# An antibody Fv against a UTRA domain-containing protein

The target was a UTRA domain-containing protein from Hyphomicrobiales, possibly a single domain of a longer chain. Its site comprised helical surfaces, neighbouring loops and a strand near the C terminus.

Target sequence: MPVEIDRPVAGDEVVLLERTTPQRYREWLIALTGGIEGVPAEIRNRIPAPEEELKTLLARMLPGDELWLARSRRFEPTALIGNRGIAVVRNGHAVWYRIGMHH

Starting Fv: VH: EVQLVQSGAEVKKPGSSVKVSCKASGGTLSSVGFNWVRQAPGQGLEWMGGILRFLGVSNYAQKFQGRVTITADESTSTAYMELSSLRSEDTAVYFCARNYLLGHKWFEIWGQGTMVTVSS VL: QSVLTQPPSASGTPGLRVTISCSGSSSNIGKGTVNWYQHLPGTAPKLLIHSNNKRPSGVPDRFSGSKSGTSASLAISGLQSEDEADYYCAASQFLGLKEVFGGGTKLTVL

The predicted pose of the binder on its target:
Amino acid sequence: MPVEIDRPVAGDEVVLLERTTPQRYREWLIALTGGIEGVPAEIRNRIPAPEEELKTLLARMLPGDELWLARSRRFEPTALIGNRGIAVVRNGHAVWYRIGMHH
Amino acid sequence: EVQLVQSGAEVKKPGSSVKVSCKASGGTLSSVGFNWVRQAPGQGLEWMGGILRFLGVSNYAQKFQGRVTITADESTSTAYMELSSLRSEDTAVYFCARNYLLGHKWFEIWGQGTMVTVSS
Amino acid sequence: QSVLTQPPSASGTPGLRVTISCSGSSSNIGKGTVNWYQHLPGTAPKLLIHSNNKRPSGVPDRFSGSKSGTSASLAISGLQSEDEADYYCAASQFLGLKEVFGGGTKLTVL
């Protein structure tokens, strides 16, 4: 089986942080890296839209689903334990999760 | 621990292309960059280019612009470097390397290297 | 034809200190971070110093790095025979989307 970037999850496997959008998720990851202000415009202009980066995750959404910033339940970033990502939330529960950053 | 395993040695004729693979094992996802560095015989390390996965963007050293393409396949955890219009001076060991964590600006994990020989 | 200039060779005596210089410009070292790699031919390069002066886990504290203006330096104290290798400085910018390497320094331990 191919390794999938989007993982099915049970609702208690991740901790939901806040409702989000593809654009806000990208901004959140960029802020965690220290920003891209110094990257030349010719490189920045080749960055695809956030929706294109998330297209397979977005394709899993049903009407009424939400996107949430999320983290792993075990989360000790100073000890390099856990991850941050984005979840598809259905009826208040995470059903799909994509890791954006490992700690 | 994540390991990078590269495809085997290749012998190519001038004017052809080579595509070297680099497979990450021991991990399922990476939001970091993959980079390619080569070393020709008797020469130092030379950065060719890289791809920053979480932004979907690549960049190449000017010397290789137009001849190199770096891609990644998330479903197989494999990065690729394809170098076209090969010349004898492209004979080198080609290494893949990646950043350990998102936003790290150094190459902590390296593949074992792939020898590419370009000769008639 | 390296962008960063290193001496092609260096030598040191076991137990003593050696330094390896790396000279760049405002467009690379001046704007970026400097990393150092140890390379034994036939093997993959190994990260020694990142972020100008930080050691990753597993690198002995006898290795140290510094950066000043457009130049950088790697110092090895308590020199050991196993330190005989090639050493490369590299300058990184733009989240790693731009890298330049020095020409390398072959260190001999006498």

Residues were numbered sequentially along each chain, not by an antibody convention. All structures and outcomes were computed, and none was measured experimentally. Each step was compared with the parent, the best design up to that point.

## The light-chain edge and the CDR-H2 patch

The first step changed heavy Y to F at position 100, heavy G to K at 103 and light F to Y at 94, and seemed to enhance predicted affinity. Light Y94 kept the phenylalanine's packing against target G38, V39 and P40 and also reached I36, an aromatic ring plausibly suiting this largely nonpolar loop. Neither heavy position made lasting contact. The pose shifted, with heavy S75 settling against target V3 and heavy L102 leaving M101, so no single mutation could be credited. This variant became the parent.

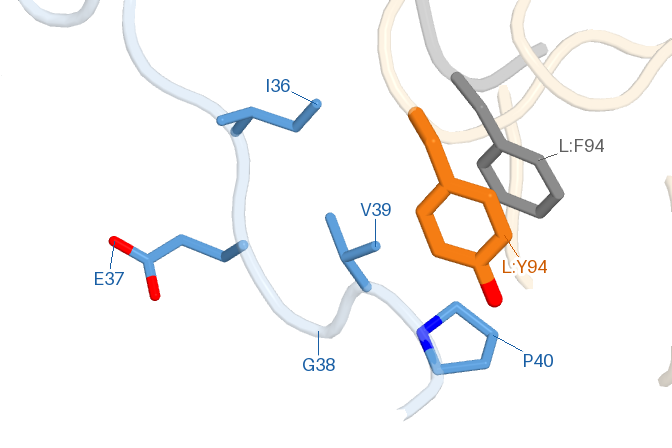
Light F to Y at position 94 beside target I36 to P40, with the old side chain gray, the new one orange and the target blue. Throughout, dashed lines are the polar contacts of just the one model drawn; the text goes by what most predictions agree on, which may be fewer bonds.

With heavy T to N at position 28, L to F at 52, L to I at 55 and F to V at 100, the modelled complex was likely far looser than the parent's. No reliable pose emerged. In the parent, heavy T28 had hydrogen-bonded to target H102, and heavy L55 had rested on I30, I47 and R26, whose long side chain offers nonpolar surface despite its charge.

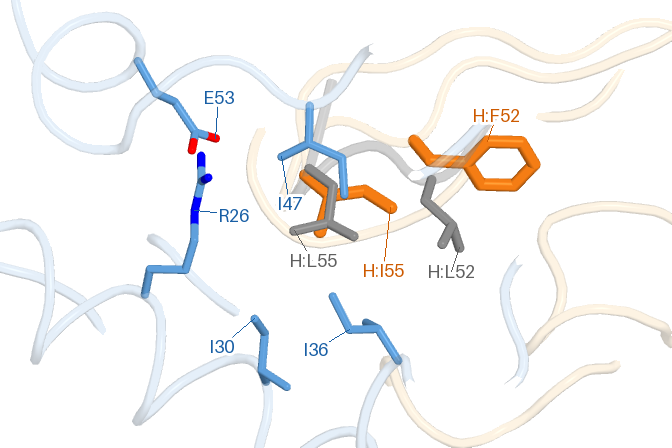
Heavy L to I at position 55 and L to F at 52, near target R26, I30, I36 and I47.

Heavy S to T at position 30, V to Y at 32 and L to D at 102 came next, with light L to F at 95: predicted binding worsened. Heavy T30 lost the serine's hydrogen bond to the target G100 backbone, and heavy Y32 left T33. Heavy D102 gave up packing against target P77, L80 and H103, a mostly nonpolar surface probably ill suited to a carboxylate. Gains elsewhere, including the spread of light F95 onto target G34 and G35, did not compensate.

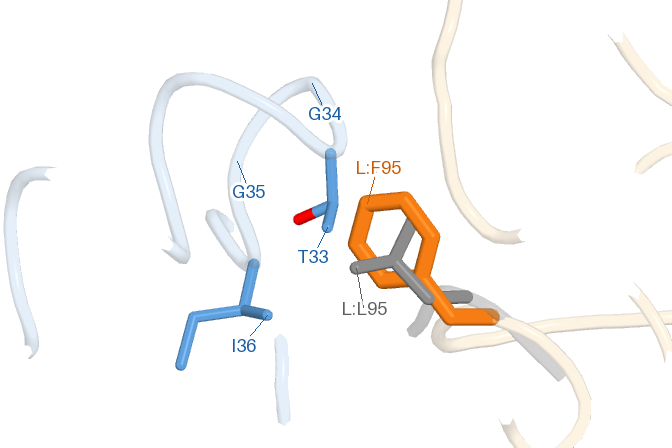
Light L to F at position 95 beside target T33 to I36.

Changing heavy S to H at position 30, L to Q at 55 and L to H at 101, and light L to Y at 97, appeared to diminish predicted affinity sharply. The variant could not be placed with confidence. Polar groups had replaced heavy L55, between the target's isoleucines, and heavy L101, against T33, which may have cost hydrophobic burial.

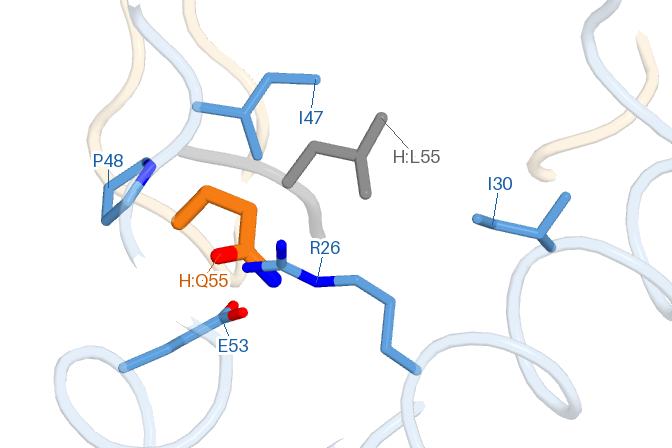
Heavy L to Q at position 55, laid onto the parent's pose near target R26, I30 and I47.

The complex bearing heavy T to S at position 28, L to I at 55 and F to V at 100, plus light Y to F at 94, was predicted to be looser. Heavy S28 still bonded to target H102, and heavy I55 kept the leucine's partners. Reverting light 94 lost target I36, and heavy S75 no longer packed against V3. Both contacts had arrived in the first step, which supported the tyrosine without isolating its effect.

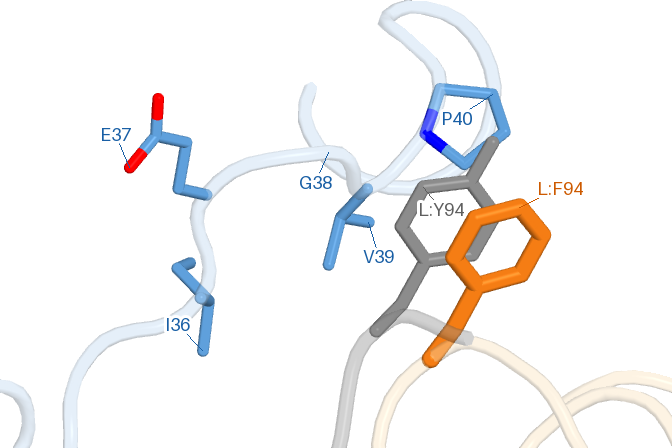
Light Y to F at position 94 beside target I36 to P40.

For heavy T to S at position 28, L to I at 55, S to N at 58 and L to Y at 101, computed binding worsened greatly. The contacts did not explain this: the old partners remained, while heavy S28 and N58 added hydrogen bonds to target H102 and R46, respectively.

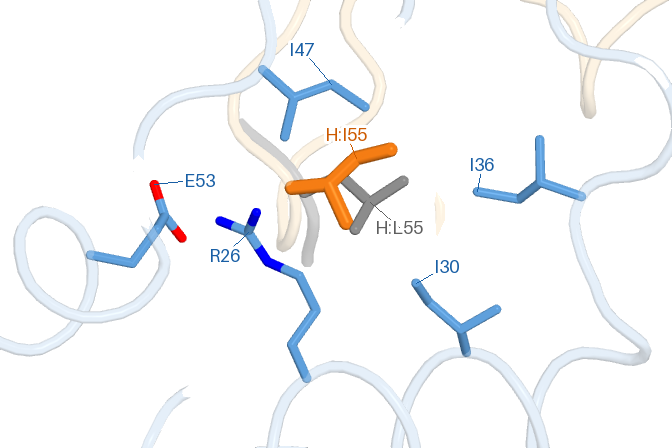
Heavy L to I at position 55 near target R26, I30 and I47.

Heavy L to I at position 55, V to A at 57, N to S at 59 and L to H at 101 seemed to reduce predicted affinity severely, leaving the pose uncertain. Heavy V57 had covered target R46 and I47, while heavy N59 had lain against I43 and hydrogen-bonded to R46. The shorter replacements may have fallen short of these partners.

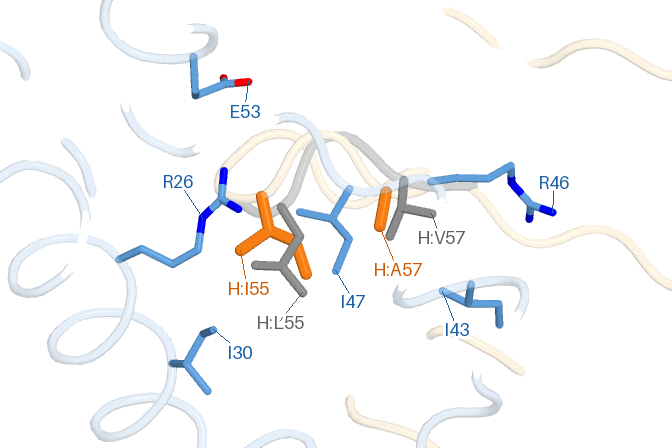
Heavy L to I at position 55 and V to A at 57, near target I30, I43, R46 and I47.

Heavy S to P at position 58 and L to F at 101, with light Y to R at 94, gave a complex expected to be much looser. No dependable arrangement was found. Proline lacks an amide hydrogen and may have disrupted the backbone bond from heavy 58 to target R46, while light R94 brought charge to a site previously filled by a ring.

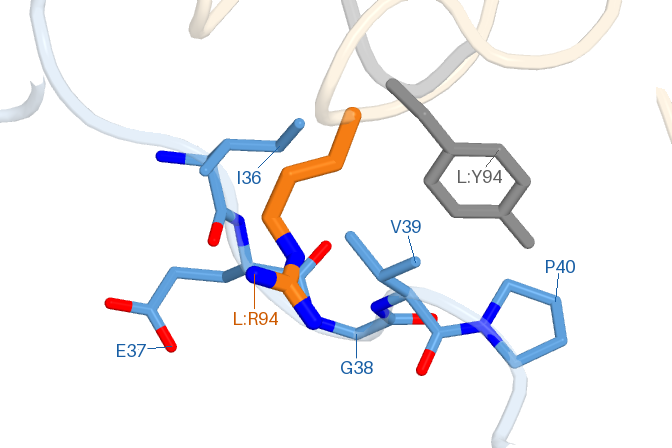
Light Y to R at position 94, laid onto the parent's pose beside target I36 to P40.

## CDR-H3 and the surface around target P77

The next step combined heavy R to L at position 53, N to L at 99, L to P at 102 and F to Y at 107, and predicted binding improved. Heavy 53 lost its hydrogen bond to the target G100 backbone and merely grazed E53. Heavy P102 retained only target L80, and heavy 99 and 107 stayed without persistent contacts. Nothing here accounted for the gain, although proline may have stiffened the loop. The variant became the parent.

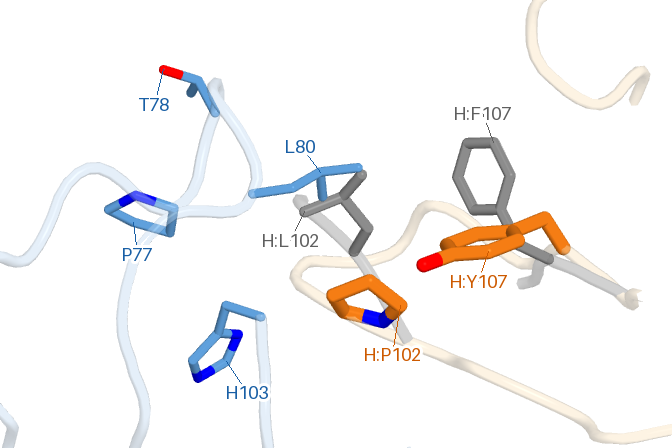
Heavy L to P at position 102 and F to Y at 107, with target P77, T78, L80 and H103.

Heavy S to R at position 30, V to A at 32, S to A at 58 and L to I at 101 seemed to leave predicted affinity intact. Heavy R30 traded bonds to target H102 for a salt bridge with E53, but approached the like-charged R98. Heavy A58 preserved the backbone bond to target R46, which evidently needed no hydroxyl. Packing by heavy 101 on target T33 weakened, while heavy K103 and K105 gained backbone partners in L32 and T78. Gains and losses perhaps cancelled, and the parent was retained.

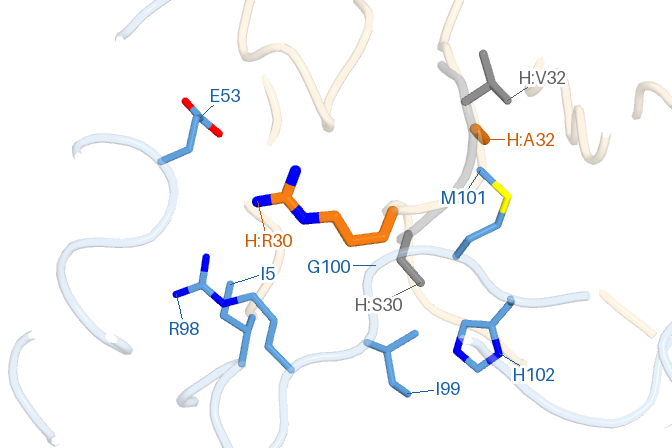
Heavy S to R at position 30 and V to A at 32, near target E53 and R98 to H102.

With heavy F to L at position 34, L to I at 52, F to L at 100 and H to P at 104, the modelled complex was likely tighter. Unlike the histidine, heavy P104 packed against target P77 and T78, where its compact nonpolar ring plausibly fitted well. Heavy V32 also closed onto target T33, although light Y94 lost a hydrogen bond to the G38 backbone. The other mutated positions touched the target little or not at all. All four mutations were carried forward.

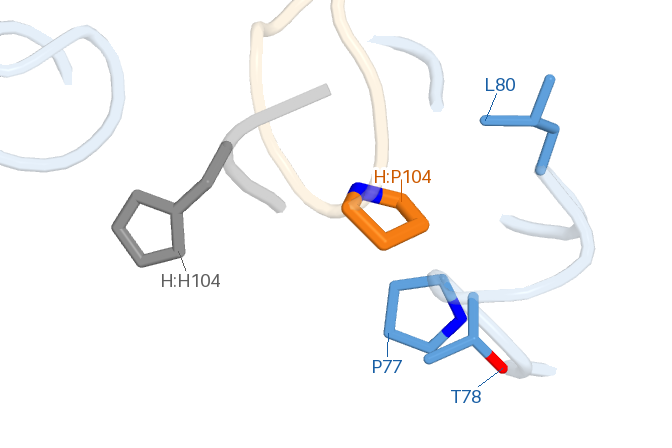
Heavy H to P at position 104 near target P77, T78 and L80, with the old binder laid onto the new pose.

Heavy S to T at position 58, L to S at 101, P to H at 104 and Y to L at 107 followed: computed binding worsened. Restoring histidine removed the packing on target P77 and T78, consistent with a contribution from proline. However, heavy 101 also lost target M101, on which the leucine had come to rest, and heavy S30 lost its backbone bond to H102.

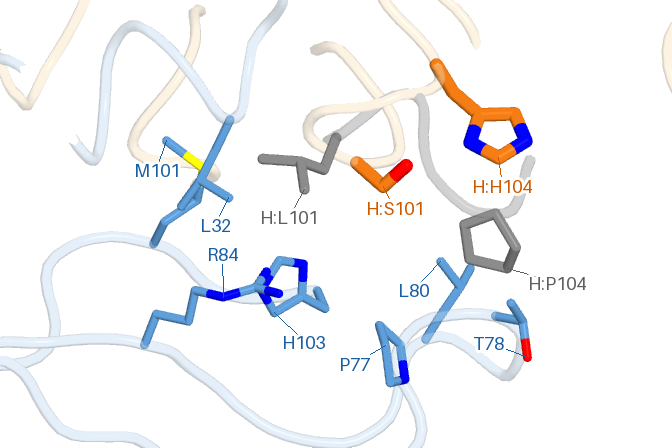
Heavy L to S at position 101 and P to H at 104, near target P77, T78, L80 and M101.

## CDR-H2 and CDR-L3 along the helical surface

Heavy L to I at position 55 and G to N at 56, with light L to T at 95, appeared to lower predicted affinity markedly. Light T95 lost the leucine's hold on target T33 and I36, probably being too short and polar, and new contacts from light Y94 to T33 did not compensate. Heavy I55 kept its partners and heavy N56 reached target P48, although losing glycine may have strained the turn.

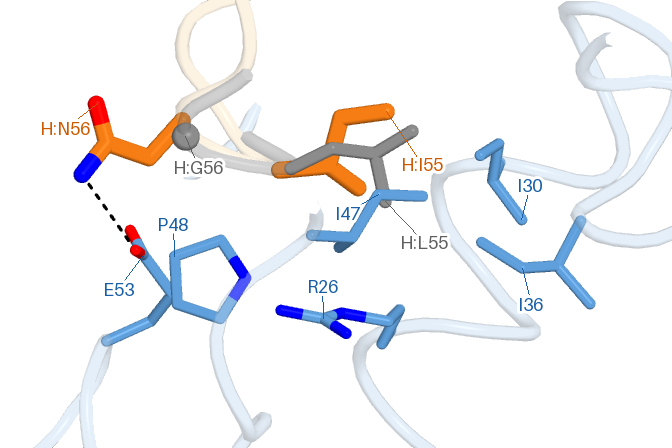
Heavy L to I at position 55 and G to N at 56, near target R26, I30, I47 and P48.

The complex carrying heavy F to Y at position 54 and S to A at 58, and light Y to H at 94 and L to G at 95, was predicted to be far looser. Its pose was unresolved. Heavy F54 had lain against target L29, I30 and T33, where a hydroxyl might be hard to accommodate, and the light mutations stripped nonpolar surface from around target I36.

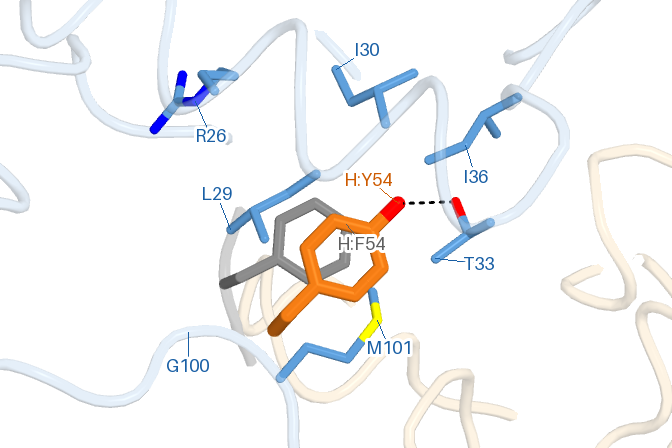
Heavy F to Y at position 54 near target L29, I30 and T33.

For heavy L to M at position 53, G to H at 56, V to L at 57 and S to N at 58, predicted binding deteriorated greatly. Heavy H56 packed against target P48 and E53, and heavy L57 reached I43. Heavy N58 gained a hydrogen bond to target R46 as heavy N59 lost its own. The added bulk may have crowded the loop.

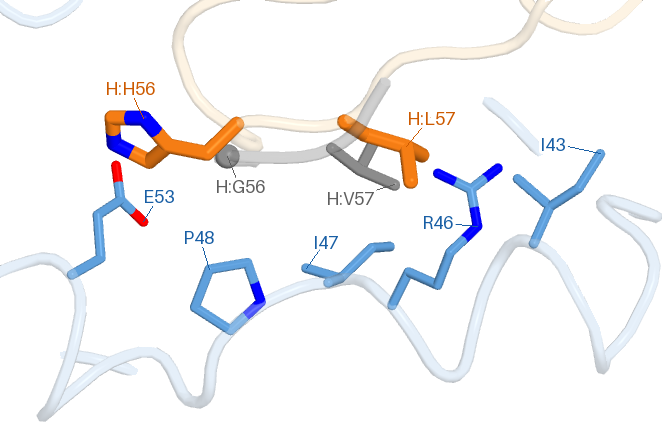
Heavy V to L at position 57 and G to H at 56, near target I43, R46, I47, P48 and E53.

Heavy L to I at position 55, N to L at 59 and L to D at 101, with light L to W at 97, seemed to weaken predicted affinity drastically. No credible pose remained. Heavy L59 could not supply the side-chain bond to target R46, and heavy D101 put charge where leucine had met M101, either of which might have contributed.

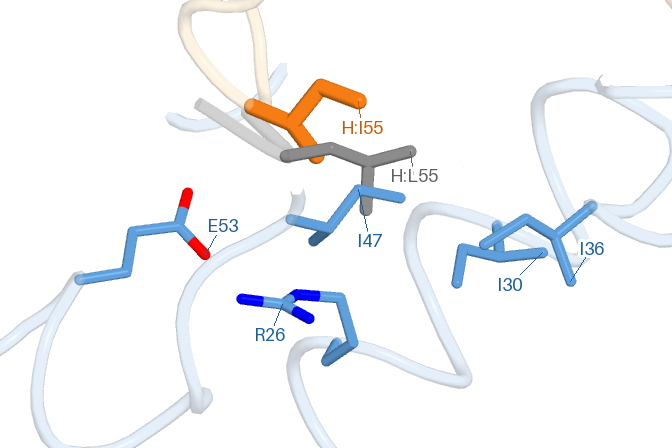
Heavy L to I at position 55 near target R26, I30 and I47.

## Requirements of the site

The best design combined the first, ninth and eleventh steps. It was predicted to bind far better than the starting Fv, with moderate confidence in its interface.

Final Fv: VH: EVQLVQSGAEVKKPGSSVKVSCKASGGTLSSVGLNWVRQAPGQGLEWMGGIILFLGVSNYAQKFQGRVTITADESTSTAYMELSSLRSEDTAVYFCARLLLPKPKWYEIWGQGTMVTVSS VL: QSVLTQPPSASGTPGLRVTISCSGSSSNIGKGTVNWYQHLPGTAPKLLIHSNNKRPSGVPDRFSGSKSGTSASLAISGLQSEDEADYYCAASQYLGLKEVFGGGTKLTVL

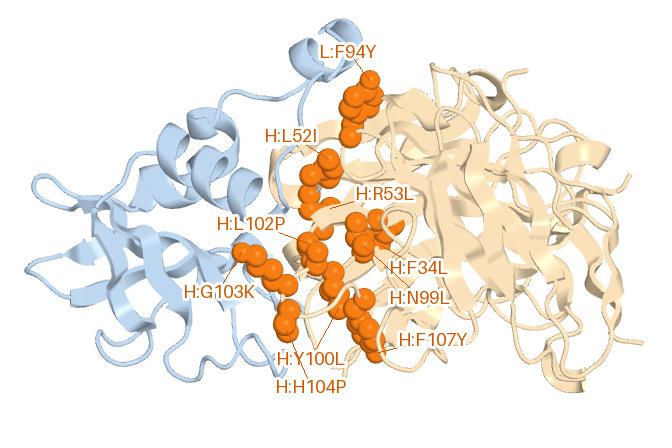
The final complex, with the target pale blue, the binder pale orange and side chains that differ from the start as orange spheres.

The predictions favored a hydrophobic centre, with heavy F54, L55 and V57 covering target L29, I30 and I47 and the stems of R26 and R46. Light Y94 supplied a ring along target I36 to P40, and light L95 an aliphatic chain at T33 and I36. In CDR-H3, they favored leucine at heavy 101 against target M101, with isoleucine tolerated in one combination, and proline at heavy 104 against P77 and T78. Small polar residues suited the margins: heavy T28 and S30 at target H102, and heavy N59 at R46, aided by the backbone of heavy 58.

Because mutations always came in groups, the warnings remained inferences. The predictions disfavored polar or aromatic replacements at heavy 101, added bulk at heavy 56 and smaller side chains at light 95. Every variant that replaced heavy L55 also fared worse, even where isoleucine preserved its contacts.